# Designing a minibinder for a Saprospiraceae outer membrane beta-barrel protein

The target is an outer membrane beta-barrel protein from a Saprospiraceae bacterium, possibly a single domain of it.

Target sequence: MINRFIFIGLLSMLSLGSYSQSGMVASVGVSMAFSDNPAVNKPDEVMSGWHASLSGRLGSKNLFLRPGLELHKVKLQSKEMLDPFSNLPAAYFLKIPLQIGFKLINTEAFKLRLMGGGQFSYTAFIEENELGLDHNSINDASFGALVGAGVDFGPLVVDFNFEKGLTALYHNTDYKADYIFVSIGFFF

The site spans several beta strands, adjoining loops and a helical stretch near the target's N-terminus. The starting minibinder has 63 residues and cannot be placed reliably on the target.

Starting sequence: DEDYEEYEEEYEYRLYLRIIIIKLFIELVIFIYESYKKGFDEEDIKIILSYIYLMYELSSELQ

Co-folded model of the target and the binder:
């Protein structure tokens, strides 16, 4: 009797856990960049952008690995307010996050997640601009620490992530960039 | 051997579904960007909602 109950319970948990826990997330959102480089970022202003991403959620019930691939378009100059679709010239970054995450709340209808790790950034393209910024002034590659939190409402995913720049973004300087990302995604 | 083959077929089917969903997502992002550049109209909104619905229907097979 008791062995059959344990067996049925284990099968049910494995079936639900395996199908409902690992998958992929497709998301879009806004990117907010901040730098200590005064030529591009005035105090109390933000360099606005947007992103689209595909990421994996790989792991056990509460612990997961989040590798991803993201395309970011971020303005080269700051403004007083968030304006991701402004006419300002932008740079395009290909970003590759790798985070470890933990589900603080993990139910069928709702999940609360914390995530930490790093992010590699490649500067793919820089639009013509009056600042003279190009591949000679912006490094091709940079790294940052990435921390975030997110909630799931069924397949709907909302993430907040913060990237702290660890390497210089602007060539021959110590100037770095920090980012705040807000994303809405779809788990599948 | 039959259990292995059934398991492998299920894996391949799920992979195909995910590839299709990824393709639809990429197409949707491109469509939204191009629609923004020329100005959204009512038909563009309907197309966006159709993409979202199809992605949801396909994803239900993965759940």

All structures and binding outcomes here are in silico predictions, not measurements. Each design is made from the current lead, initially the starting sequence, and compared with it.

1. What do R18G and I22K do in the binder's first helix? The design underperforms in silico. Neither version docks reliably, so contacts cannot explain why, although glycine generally weakens helices and lysine puts a charge in place of a hydrophobic side chain.

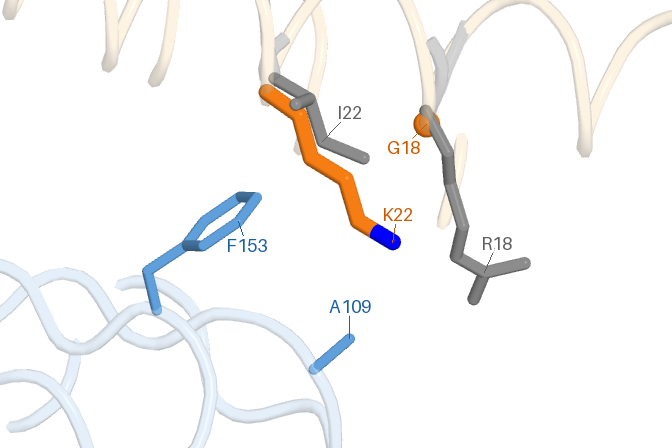
R18G and I22K are shown near target Ala109 and Phe153, with old side chains gray, new ones orange and target residues blue. Each close-up shows one of several predicted models, with close polar atoms joined by dashes; a bond that most other predictions lack is treated as absent in the text.

2. How does the first helix take R18Q with Y33F? This design ties with the start in silico and is not kept. Removing a charge and a hydroxyl leaves the binder's placement uncertain.

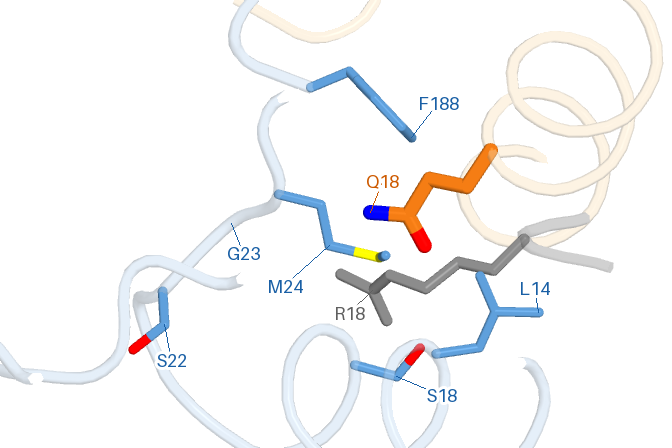
R18Q appears with target Leu14, Ser18, Met24 and Phe188.

3. What happens when R18Y accompanies M55L in the second helix? The pair underperforms in silico, and the start remains the current lead. With an aromatic ring replacing arginine and leucine replacing methionine, there is still no dependable interface to interpret.

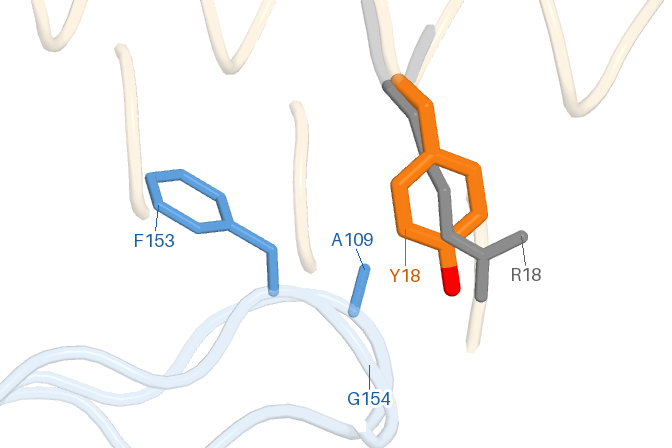
R18Y is drawn near target Ala109, Phe153 and Gly154.

4. What follows from Y11F and L62F, one in each helix? The design outperforms the start by a wide margin in silico and becomes the current lead. A credible pose emerges, with binder Phe11 against target Ser18 and Tyr19, and binder Phe62 against target Phe188. Nonpolar rings plausibly suit both spots, each of which offers an aromatic partner, but neither substitution can be credited alone.

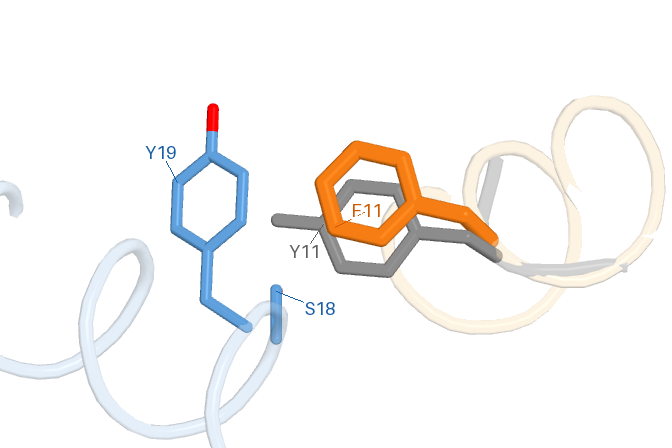
Y11F is shown beside target Ser18 and Tyr19.

5. How do I22L and the reversion F62L compare? They roughly match the current lead in silico and are not adopted. Binder Ile22 touches target Leu10, Leu14, Met24, Leu54 and Phe188, whereas leucine keeps only Leu14 and Leu54. Binder Leu62 still reaches target Phe188. The pose shifts, bringing binder Ile21 and Phe25 onto target Phe186, which may offset losses such as binder Arg18's hydrogen bond to the target's Phe188 backbone.

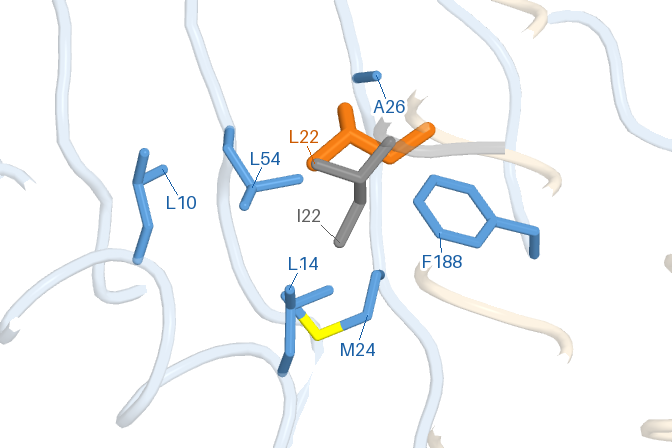
I22L appears among target Leu10, Leu14, Met24, Leu54 and Phe188.

6. What about I22V with Y56W? In silico, this design underperforms. The smaller binder Val22 retains target Leu54 and Phe188 but loses Leu10, Leu14 and Met24. Binder Trp56 keeps the tyrosine's partners, target Pro155 and Phe186, and adds Leu156. Thinner hydrophobic packing at position 22 may outweigh that gain, though the tryptophan could also be responsible.

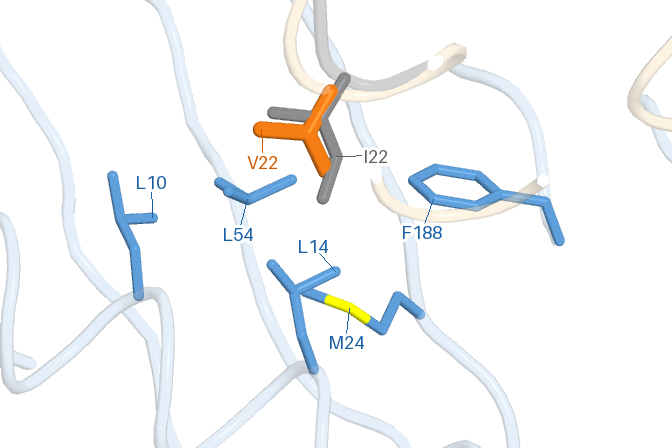
I22V is drawn with target Leu10, Leu14, Met24, Leu54 and Phe188.

7. How does F62L fare alongside R14Q in the first helix? The design underperforms heavily in silico and loses its defined pose. Binder Phe62 lies against target Phe188 in the current lead, while binder Arg14 has no consistent partner. Since F62L is tolerated in design 5, R14Q or the combination may be at fault, for reasons the contacts do not reveal.

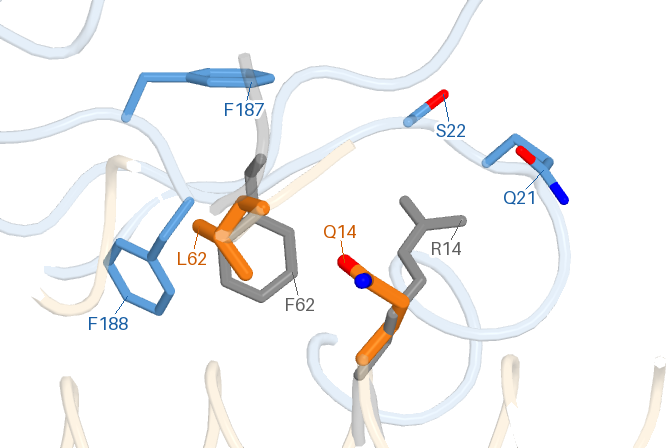
F62L and R14Q appear with target Gln21, Ser22, Phe187 and Phe188.

8. What do M55L and S60A change in the second helix? Performance stays about level in silico, so the current lead stands. Binder Leu55 meets target Phe186 as methionine does, and binder position 60 only grazes target Pro155 either way. Contacts from binder Phe25 to target Ser53 and binder Ile52 to target Phe186 disappear at little apparent cost.

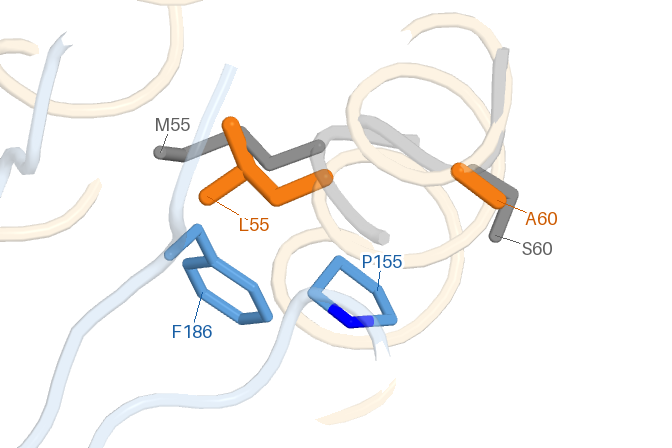
M55L and S60A are shown with target Pro155 and Phe186.

9. What comes of I52M and F62H in the same helix? They underperform severely in silico, leaving no trustworthy placement. Beforehand, binder Ile52 rests on target Phe186 and binder Phe62 on target Phe188. Polar histidine may suit this patch less than phenylalanine or leucine does, although the more flexible methionine could contribute.

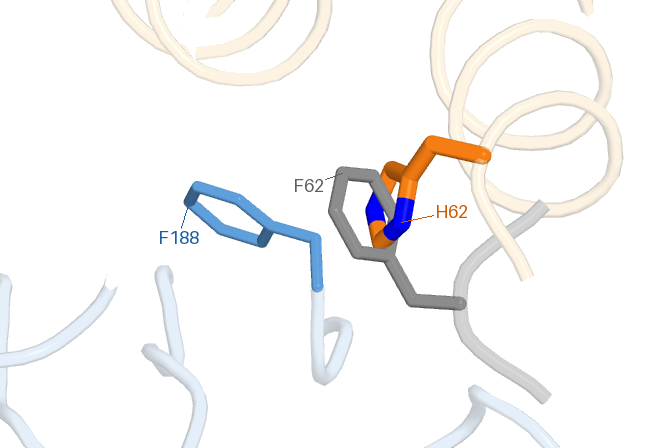
F62H is drawn beside target Phe188.

10. How does the first helix respond to F11L and R18D? The design underperforms in silico and docks differently. Binder Leu11 loses the ring's contacts with target Ser18 and Tyr19. Binder Arg18 hydrogen-bonds to the backbone of target Gly17, Ser22 and Phe188, whereas aspartate bonds to target Thr107 and the Ala109 backbone, close to the like-charged Glu108. A short acid probably cannot replace arginine's reach and hydrogen-bond donors, though its effect is not isolated.

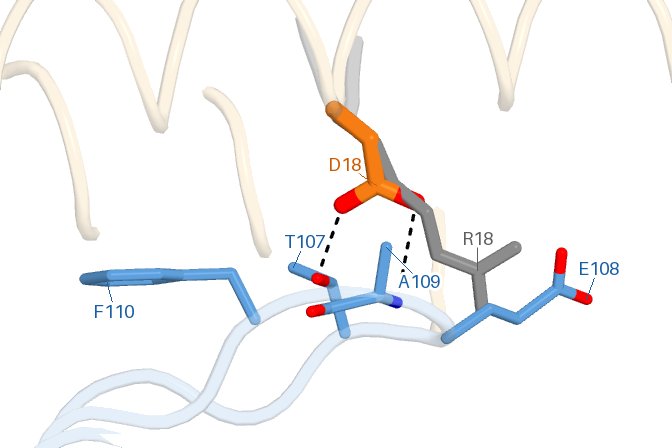
R18D appears with target Thr107, Glu108, Ala109 and Phe110.

11. What is the effect of L15M and Y36F, also in the first helix? Together they outperform in silico, giving a new current lead. Binder Leu15 skims target Leu14 and Ser18, while methionine finds no stable partner here. Binder Phe36 stays against target Phe85 but gives up tyrosine's hydrogen bond to its backbone. The benefit may be indirect, since binder Val29 and Ile32 now reach target Trp50.

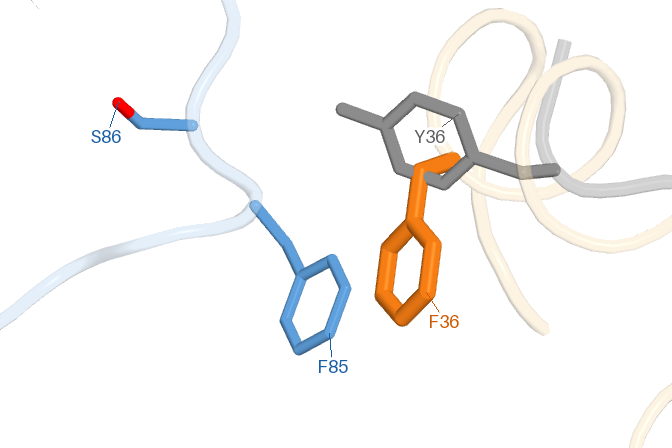
Y36F is shown beside target Phe85 and Ser86.

12. What happens with I22W and, in the second helix, S59I? This design underperforms by a large margin in silico, and its placement becomes uncertain. In the current lead, binder Ile22 fits against target Met24 and Phe188, and binder Ser59 brushes target Pro155 and Phe186 through Phe188. Either larger side chain might crowd this region.

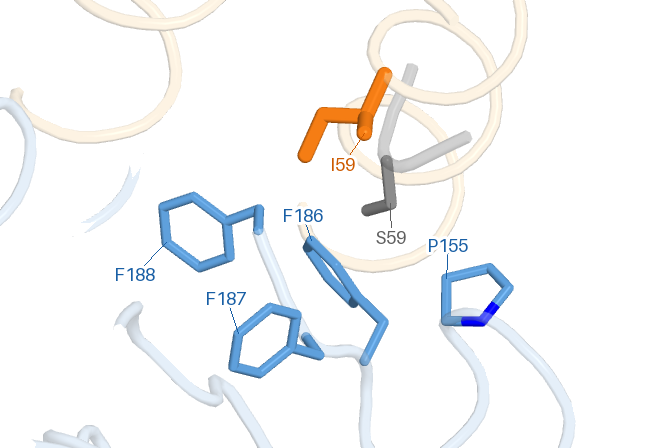
S59I appears with target Pro155, Phe186, Phe187 and Phe188.

13. How do K37R and S59F fare? They greatly underperform in silico, with no reliable docking. Binder Lys37, in the first helix, lightly touches target Asn87, and arginine preserves its charge. Replacing the small binder Ser59 with a ring is more drastic. Together with design 12, this suggests limited room at position 59, though neither design tests it alone.

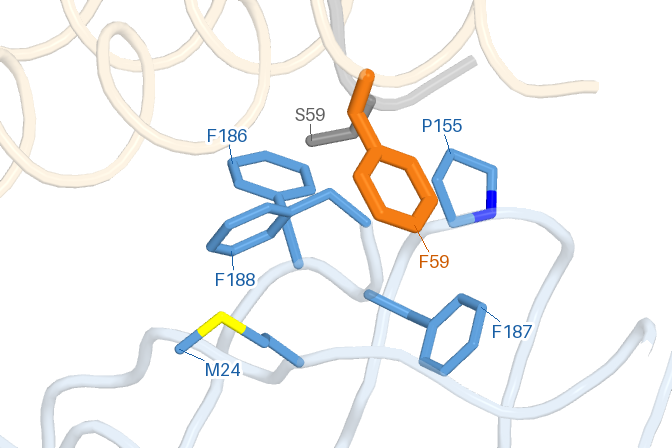
S59F is drawn among target Met24, Pro155, Phe186, Phe187 and Phe188.

14. What results from R18K with F25A? In silico, the pair falls far below the current lead, and the pose is no longer dependable. Before the change, binder Arg18 leans on target Phe188, while binder Phe25, midway along the first helix, covers target Ala26, Ser27, Val28 and Ser53. Alanine probably leaves those small strand residues uncovered, and losing arginine's flat guanidinium group may also matter.

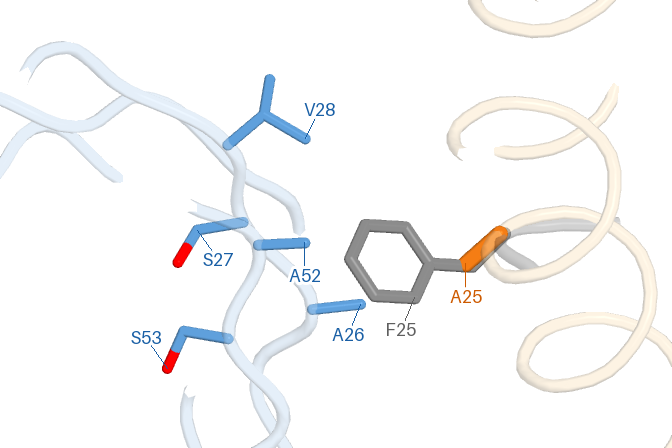
F25A is shown with target Ala26, Ser27, Val28, Ala52 and Ser53.

15. What do D1N, at the binder's N-terminus, and F36H bring? The design outperforms in silico and becomes the current lead. Position 1 makes no lasting contact in either form. Binder His36 preserves the packing against target Phe85, adds target Trp50 and hydrogen-bonds to target Lys73. A ring that can accept a hydrogen bond seems suited to this mixed surface, though D1N may contribute. Elsewhere, binder Arg18 gains contacts with target Leu14 and the Gly17 backbone, while binder Val29 leaves target Trp50.

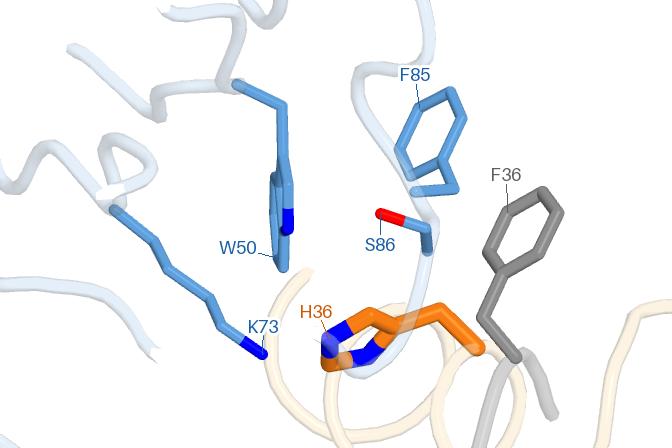
F36H appears with target Trp50, Lys73, Phe85 and Ser86.

16. How does I32W in the first helix combine with F40L in the following loop? The result is about even in silico, and neither is kept. Binder Trp32 retains isoleucine's contact with target Trp50 and adds Phe85, which binder position 40 releases. Binder Tyr33 gains a hydrogen bond to target Tyr92, but those from binder His36 and Lys37 to target Lys73 and Asn87 vanish. Gains and losses may cancel.

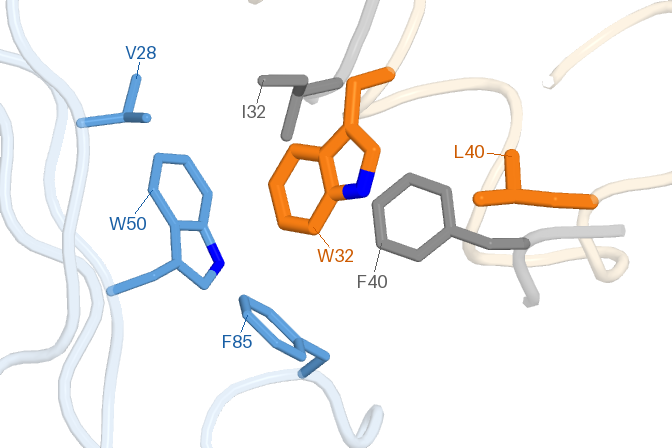
I32W and F40L are drawn with target Val28, Trp50 and Phe85.

17. What does M55R do alongside S60A? The design underperforms sharply in silico and cannot be placed with confidence. In the current lead, binder Met55 sits against target Phe186 and binder Ser60 just reaches target Pro155. Because S60A is tolerated with leucine at position 55 in design 8, the likelier problem is arginine's charge on a hydrophobic surface.

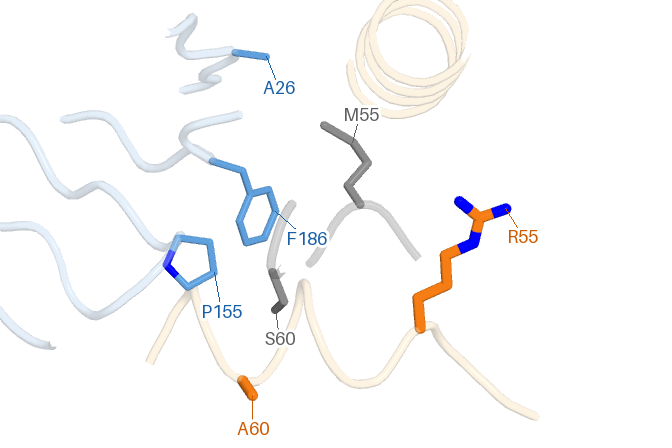
M55R and S60A appear with target Ala26, Pro155 and Phe186.

The best overall is design 15, which carries D1N, Y11F, L15M, Y36H and L62F. It far outperforms the start in silico and has a confidently predicted interface.

Final sequence: NEDYEEYEEEFEYRMYLRIIIIKLFIELVIFIYESHKKGFDEEDIKIILSYIYLMYELSSEFQ

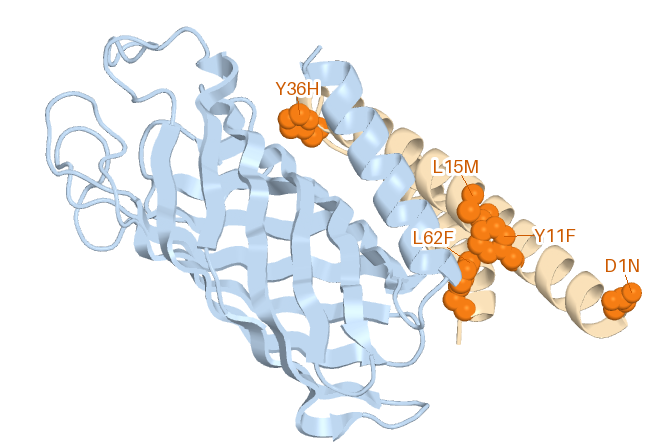
The final complex shows the target in pale blue and the binder in pale orange, with side chains that differ from the start as orange spheres.

The predictions favor a largely hydrophobic binder face linking two aromatic patches on the target. At one, binder Ile21, Ile22 and Phe62 meet target Phe188, while binder Ile52, Met55 and Tyr56 meet target Phe186. Leucine can serve at binder positions 22, 55 and 62 in some combinations. At the other, binder Ile32, Tyr33, His36 and Phe40 cover target Trp50 and Phe85 between them, and position 36 appears best served by a ring that can also hydrogen-bond to target Lys73.

The modelled interface also favors a broad ring at binder position 25 over the strands, phenylalanine at 11 beside target Ser18, and arginine at 18 to reach the backbone of target Gly17 and Phe188. With the caution that every substitution comes paired with another, the predictions argue against charge at binder position 55, histidine at 62, bulk at 59, valine or tryptophan at 22, alanine at 25, and replacing the arginines at 14 and 18.